Scientist: The target is a cupin type-2 domain-containing protein from Pseudomonadota: MFNIKIETPSLWRGLATAGIVLTAASAASAGDCPADKFKPDVREKVDFKAVGVTDTTLGSIDLEKEPANIKGRELRFRKLVIQPDGIVPWHSHGDRPALIYVAEGEIIEYASNCVVPIVHKAGEIRPEKSGTSHWWKNLGDKTVVLFVGDVRRDPDDHHM

The starting binder is a nanobody: QLQLVESGGGLVQAGGSMRLSCAASGTFSVLVMGWHRQAPGKQRELVAKIFGESAYYDDSVKGRFTISRDNTKNTVYLQMNSLKVEDTAVYYCAAHTDLNNPDDYWGQGTQVTVSS

Here is the predicted structure of the unmutated complex.
């Protein structure tokens, strides 16, 4: 696995820039599905296991014991480390809202309701709420680091 | 579904050059195309890949190999210069698409043999 973020072959500079500029504007957004690519249930669940992913809980707050008083819920903060070609398997955010911050690298989301894959770059935040199901892959050559804040019901809920 | 057809392999003397091609056929968008190689008794290893504007090269080939892509034909090329005997391997084209499949698609491979 190699630390080459961007290397444009000299032969392609004059040709690739026009097409990439158009795509980069869509891909550089807040990591949302483009409005014209939204389509419910365009991707269905696929059953595969995590590859090259570590998921570490860094801390949590029991929300039932706080003034917020949300019964049976905790605010959790996690760190995910995803190796090159690493795969985060299909998961859903039915009653587990999350905010995903991309700290390092970029990662590709395959969402149930988007006809195209969605690129998430370092510095972006991906909100995940009800109606979202997806899986993710690190297509680059660098390790991806995500920080995830979520509100979960059960300590055994390991869906990402 | 997606088919990958490699061409351009063969026998070449050390210090020589060779160009591999791989055409992808299908109706889906190809996000990543690249080349892997497997030498006898070794595991398959990434040689080069293209994702968007970014090209990646294994350190062993950097400066000698150039990957390029024609998106209008879904074809990836590997220009191999200053070839060494240790570049001898079966070279496989690989692609990752916008389909709901985490695995790469693979070609059947093309033999590259570099003689001293």
């Amino acid at each position: 696995m190699f630390n080459i973020k961007i290397e444009t072959p000299s032969l392609w500079r004059g040709l690739a820039t026009a097409g990439i500029v158009l795509t980069a504007a869509s891909a550089a957004s807040a990591g949302d599905c483009p409005a014209d690519k939204f389509k419910p249930d365009v991707r269905e669940k696929v059953d595969f296991k995590a590859v090259g992913v570590t998921d570490t809980t860094l801390g949590s707050i029991d929300l039932e014991k706080e003034p917020a008083n949300i019964k049976g819920r905790e605010l959790r903060f996690r760190k995910l480390v995803i190796q090159p070609d690493g795969i985060v398997p299909w998961h859903s955010h039915g009653d587990r809202p999350a905010l995903i911050y991309v700290a390092e690298g970029e990662i590709i989301e395959y969402a149930s309701n988007c006809v195209v894959p969605i690129v998430h770059k370092a510095g972006e935040i991906r909100p995940e709420k009800s109606g979202t199901s997806h899986w993710w892959k690190n297509l680059g050559d660098k390790t991806v680091v995500l920080f995830v804040g979520d509100v979960r019901r059960d300590p055994d809920d390991h869906h990402m | 579904q997606l088919q990958l057809v490699e061409s351009g392999g063969g026998l070449v003397q050390a210090g020589g050059s060779m160009r591999l091609s791989c055409a992808a056929s299908g109706t889906f968008s190809v996000l990543v195309m690249g080349w892997h190689r497997q030498a006898p008794g070794k595991q398959r290893e990434l040689v080069a890949k293209i994702f968007g504007e970014s090209a990646y090269y294994d350190d062993s080939v950097k400066g000698r190999f150039t990957i390029s892509r024609d998106n209008t034909k879904n074809t990836v090329y590997l220009q191999m210069n200053s070839l060494k005997v240790e570049d001898t391997a079966v070279y496989y084209c690989a692609a990752h698409t916008d389909l709901n499949n985490p695995d790469d698609y693979w070609g059947q491979g093309t033999q590259v043999t570099v003689s001293s």

Where do they meet?

Colleague: On target strands carrying Asp85, Glu106, Ile108, Tyr110, Trp135 and Lys137, and loops carrying Arg43, Glu44, Phe48, Pro117 and Leu139 through Asp141. Numbering is sequential along each chain rather than by an antibody scheme. Every structure I describe, and every gain, loss or neutral result, is a computational estimate, not a measurement.

Scientist: In the binder's CDR3, Asn100 rests against target Arg43 and hydrogen-bonds to Trp135 and the Glu44 backbone. Can I order N100V without worrying about losing binding?

Colleague: No, predicted binding drops sharply. The variant has no reliable pose, so I can't describe new contacts. Valine's side chain cannot form hydrogen bonds, which may explain the loss.

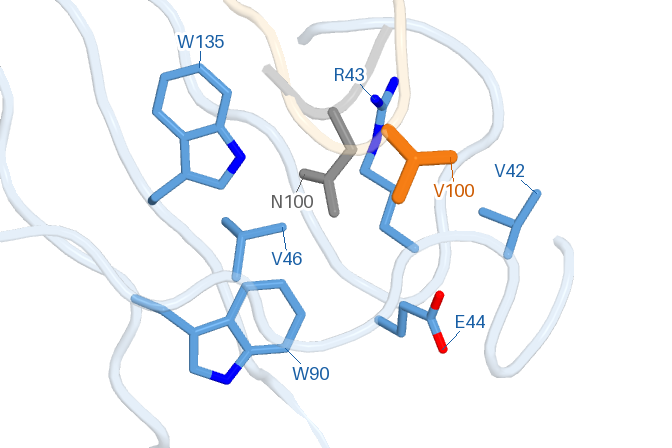
N100V laid onto the earlier pose, with the old side chain gray, the new one orange and target residues, including Arg43, Glu44 and Trp135, blue. Dashes in these pictures mark polar contacts in a single prediction; the description keeps to bonds found in a majority of the models.

Scientist: Binder Tyr56 lies against target Asp141, while binder His96 hydrogen-bonds to Tyr110 and touches it and Leu139. Does Y56K with H96Y hurt binding?

Colleague: Yes, the pair is predicted to hurt badly. No trustworthy arrangement emerges, and I can't divide the blame between the mutations.

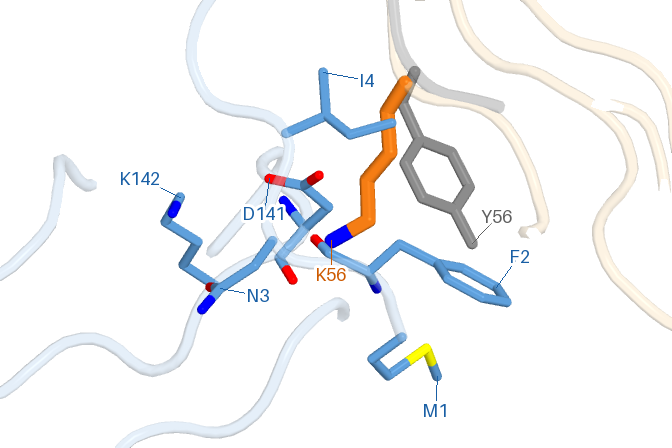
Y56K laid onto the earlier pose, near target Asp141 and Lys142.

Scientist: Phe51 in CDR2 sits on target Ile108 and Leu139. Is binding gained or reduced with F51R?

Colleague: Neither; predicted binding is about unchanged, so the starting design stays. The pose shifts, and Arg51 forms a salt bridge with target Glu106. That pairing plausibly compensates for the lost hydrophobic packing.

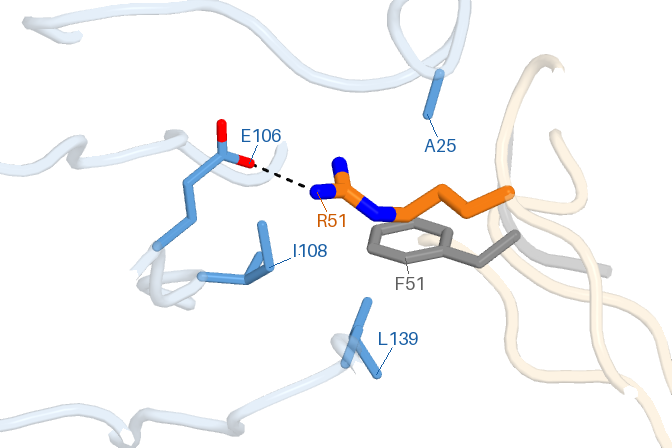
F51R with target Glu106, Ile108 and Leu139.

Scientist: Back to CDR2's Tyr56, against target Asp141. What's the binding outcome of Y56H?

Colleague: A predicted improvement, making this the running best. The binder shifts, and His56 adds a hydrogen bond to Asp141 while still lying against it. The smaller ring may place a donor more conveniently for the carboxylate.

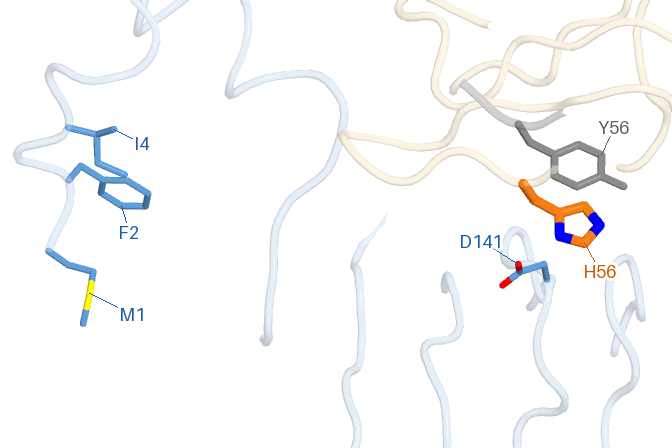
Y56H with target Asp141, Met1, Phe2 and Ile4.

Scientist: Binder His96 now touches target Tyr110, Lys137 and Leu139, still hydrogen-bonding to Tyr110. Before I put H96F on the order sheet, does it hurt binding?

Colleague: Yes, modelled binding suffers, so histidine stays. Phe96 keeps those neighbors but cannot make the hydrogen bond. In the shifted pose, the backbone of binder Thr97 bonds to Tyr110, and binder Asp104 loses its salt bridge to Lys137. The polar losses may outweigh the gain.

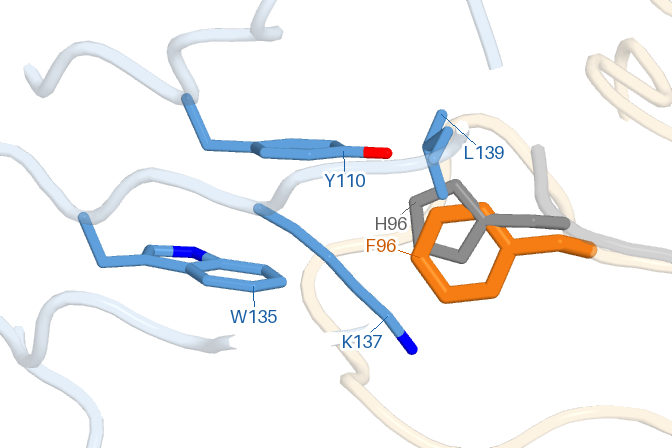
H96F among target Tyr110, Trp135, Lys137 and Leu139.

Scientist: Ser29 in CDR1 touches target Ala27, and binder His96 retains its bond to Tyr110. Can I order S29V with H96Q without losing binding?

Colleague: No, binding is expected to fall steeply. The variant can't be placed with confidence, leaving both the cause and each mutation's share unclear.

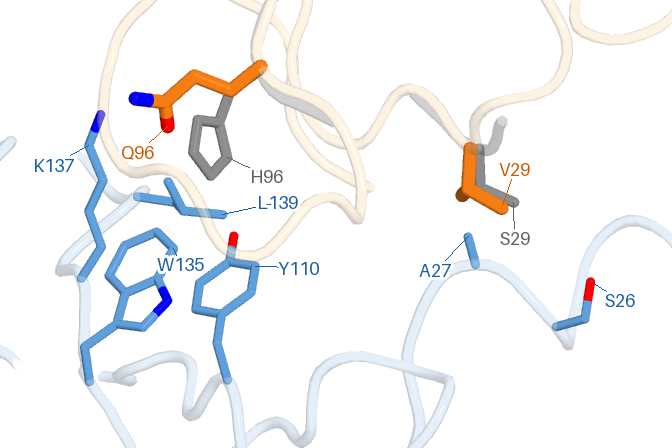
S29V and H96Q laid onto the earlier pose, near target Ala27, Tyr110, Lys137 and Leu139.

Scientist: Val32 in CDR1 leans on target Leu139. Does V32R hurt binding?

Colleague: No, it is predicted to help, and it joins Y56H in the running best. Arg32 still leans on Leu139, hydrogen-bonds to its backbone and forms a salt bridge with target Asp85. It also approaches the positive target Lys137, while binder Lys49 loses its bonds to the Leu139 and Gly140 backbones and binder Asp104 loses its salt bridge. Arginine's combination of a nonpolar stem and charged tip apparently outweighs those costs.

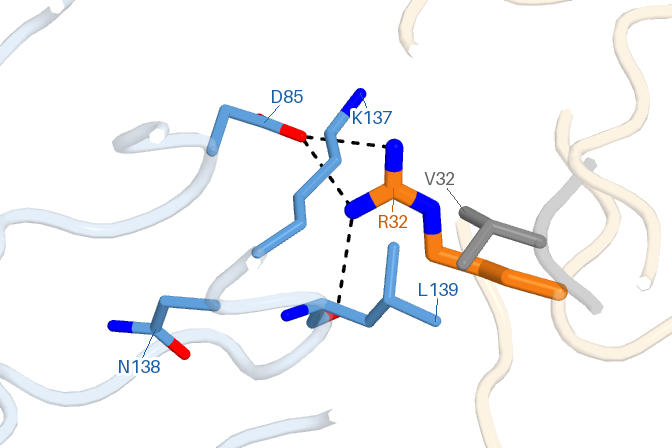
V32R with target Asp85, Lys137 and Leu139.

Scientist: Leu99 in CDR3 only grazes target Arg43, Tyr110 and Trp135. Is binding gained or reduced with L99V?

Colleague: Neither, by the prediction, and leucine stays. Val99 is just as peripheral, so shortening the side chain probably changes little that the target encounters.

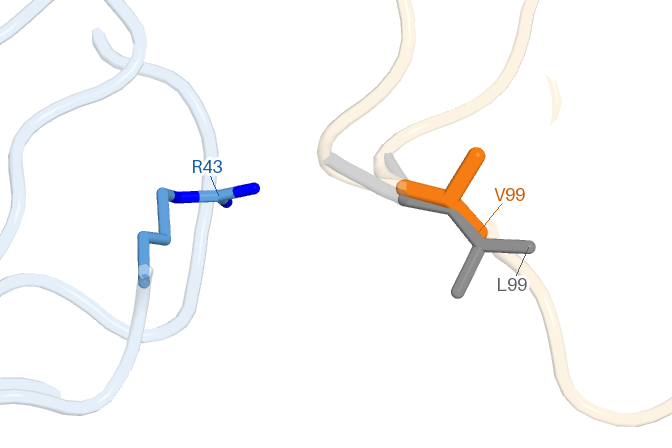
L99V beside target Arg43.

Scientist: Binder Pro102 nestles against target Phe48 and Trp135, with a backbone hydrogen bond to Lys137, which binder Asp104 now only brushes. Before I order P102I with D104I, does the pair hurt?

Colleague: Yes, predicted binding suffers greatly, and there is no dependable pose. Losing proline's rigidity and fit against the aromatic rings is a plausible cause, but neither mutation is isolated.

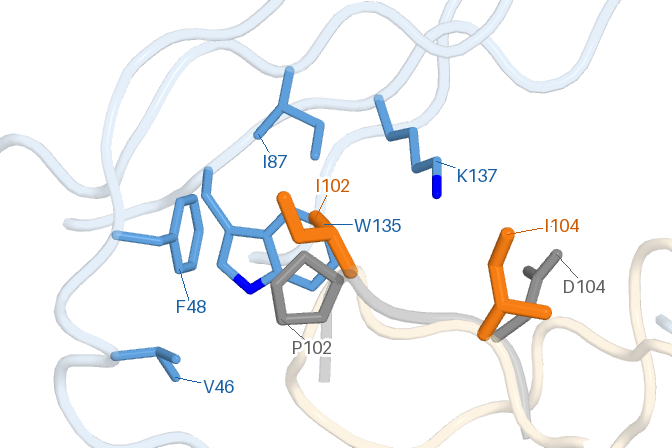
P102I and D104I laid onto the earlier pose, near target Phe48, Trp135 and Lys137.

Scientist: Binder His96 still bonds to target Tyr110 and touches Lys137 and Leu139, while binder Leu99 skims Arg43, Tyr110 and Trp135. What's the outcome of H96F with L99S?

Colleague: A computed improvement, and both enter the running best. Phe96 contacts Tyr110, Lys137, Leu139 and now Trp135, and the binder's Thr97 backbone bonds to Tyr110. Ser99 remains marginal.

H96F alone lowers predicted binding in the earlier background, where it costs the Asp104 salt bridge. Here that bridge is already gone, which might remove the penalty. Serine could also help the loop settle; these variants don't separate the explanations.

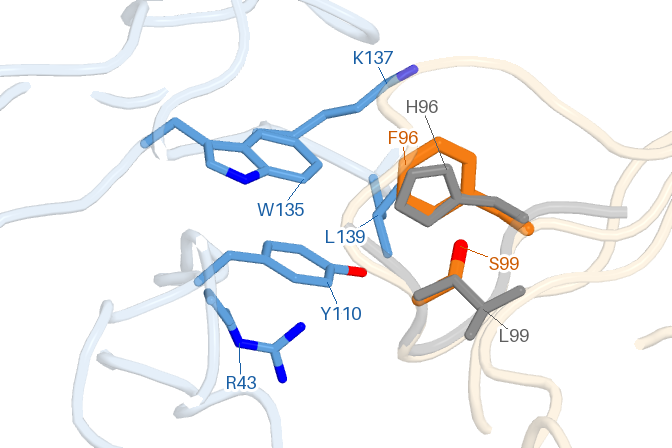
H96F and L99S with target Arg43, Tyr110, Trp135, Lys137 and Leu139.

Scientist: With binder Phe96 against target Tyr110, Trp135, Lys137 and Leu139, can I order F96I without worrying?

Colleague: Yes, binding is expected to hold steady, though the running best keeps phenylalanine. Ile96 retains only the Leu139 contact, suggesting that the ring's wider reach is dispensable in this background.

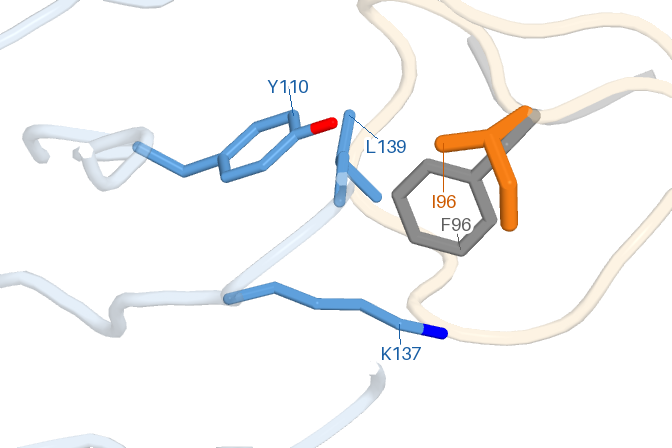
F96I with the old binder laid onto the new pose, near target Tyr110, Lys137 and Leu139.

Scientist: Binder Asn100 still touches target Arg43 and bonds to Trp135 and the Glu44 backbone. Does N100D hurt binding?

Colleague: Yes, severely, according to the prediction. Asp100 gains a salt bridge with Arg43, touches target Val46 and keeps the Trp135 bond, but loses the bond to Glu44. Asparagine's side chain can donate a hydrogen bond, whereas neither aspartate's nor valine's can, so that donor probably matters more than the charge pairing.

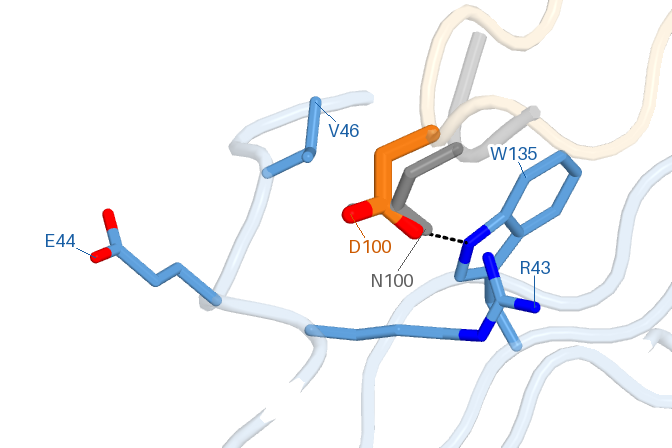
N100D with target Arg43, Glu44, Val46 and Trp135.

Scientist: Binder Arg32 pairs with target Asp85, sits near Lys137, and both touches Leu139 and bonds to its backbone. Is binding gained or reduced with R32L?

Colleague: Greatly reduced in the model. Leu32 keeps only the packing against Leu139. Binder Lys49 regains a bond to that residue's backbone, and binder His56 regains one to Asp141, but these seem unable to replace arginine's polar interactions.

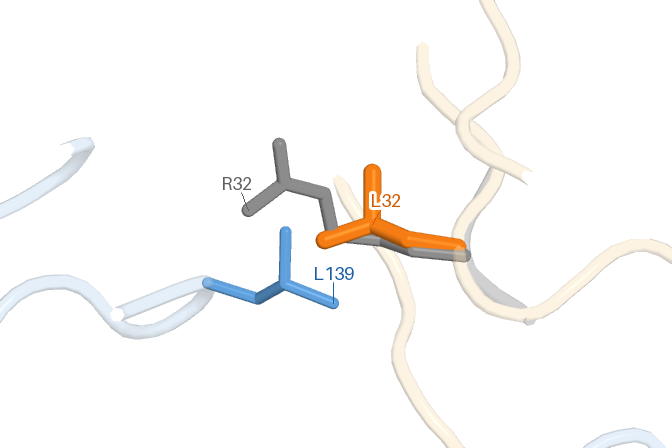
R32L with the old binder laid onto the new pose, beside target Leu139.

Scientist: Binder Phe51 still covers target Ile108 and Leu139. Before F51P goes on the order sheet, does it hurt?

Colleague: Yes, the predicted loss is large. Pro51 leaves Ile108 and scarcely reaches Leu139. Unlike arginine, it offers no salt bridge in exchange, and it may also distort the CDR2 backbone.

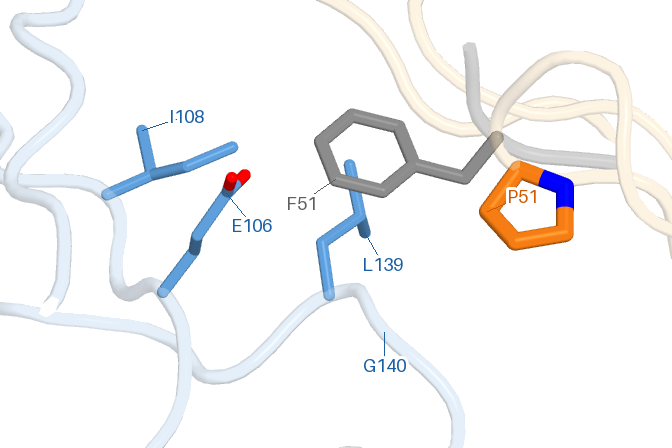
F51P with target Glu106, Ile108 and Leu139.

Scientist: Gly26 in CDR1 has no consistent target contact, while binder Arg32 engages Asp85 and Leu139. What's the outcome of G26Q with R32Y?

Colleague: A large predicted reduction, with no convincing pose. Tyrosine cannot supply arginine's salt bridge, which would fit the R32L result, but replacing a flexible glycine could contribute too.

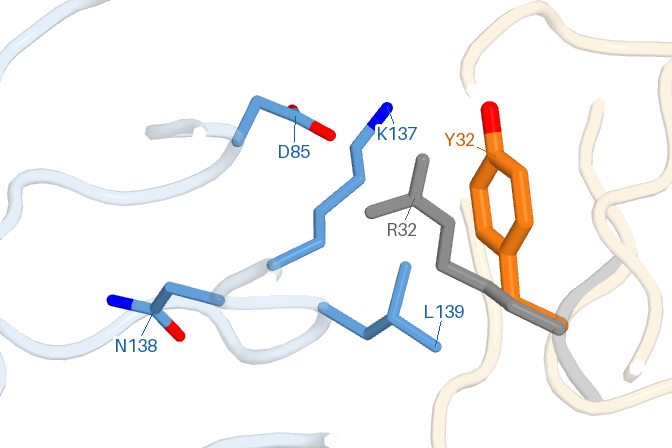
R32Y laid onto the earlier pose, near target Asp85, Lys137 and Leu139.

Scientist: Which design comes out best overall?

Colleague: The one carrying V32R, Y56H, H96F and L99S. It has a confidently modelled interface and is predicted to bind far better than the start: QLQLVESGGGLVQAGGSMRLSCAASGTFSVLRMGWHRQAPGKQRELVAKIFGESAHYDDSVKGRFTISRDNTKNTVYLQMNSLKVEDTAVYYCAAFTDSNNPDDYWGQGTQVTVSS

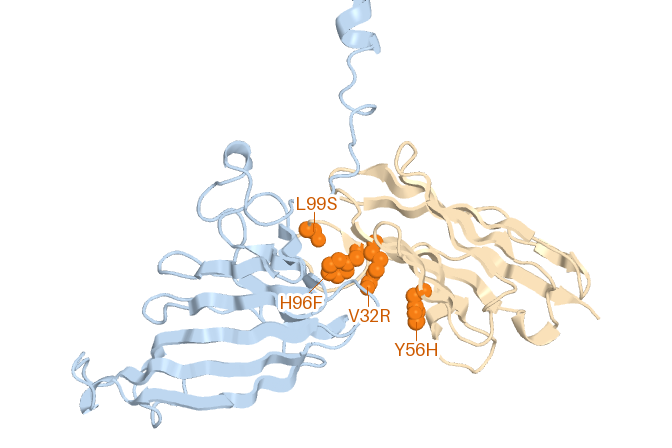
The final complex, with the target pale blue, the binder pale orange and the side chains from V32R, Y56H, H96F and L99S as orange spheres.

Scientist: So what does this target want from a binder?

Colleague: The predictions favor nonpolar packing around target Leu139, supplied by binder Leu31, Phe51, Phe96 and Arg32, with well-placed polar groups nearby. Position 32 favors arginine, which reaches both the Leu139 backbone and target Asp85; binder Lys49 also pairs with Asp85 in the final design. Histidine at 56 is preferred to tyrosine beside target Asp141.

In CDR3, they favor asparagine at 100, bonding to target Glu44 and Trp135. The best design also keeps Pro102 against the target's aromatic rings, and backbone bonds from Thr97 and Asp98 to target Tyr110 and Arg43. There is some latitude: 51 accepts arginine, 99 accepts valine, and 96 accepts phenylalanine or isoleucine alongside Arg32 and Ser99.

They argue against valine or aspartate at 100, leucine at 32 and proline at 51. Tyrosine or glutamine at 96 and isoleucine at 102 also deserve caution, though they appear only in paired mutations. A new salt bridge does not guarantee better predicted binding, especially when it replaces a hydrogen bond to the target's backbone.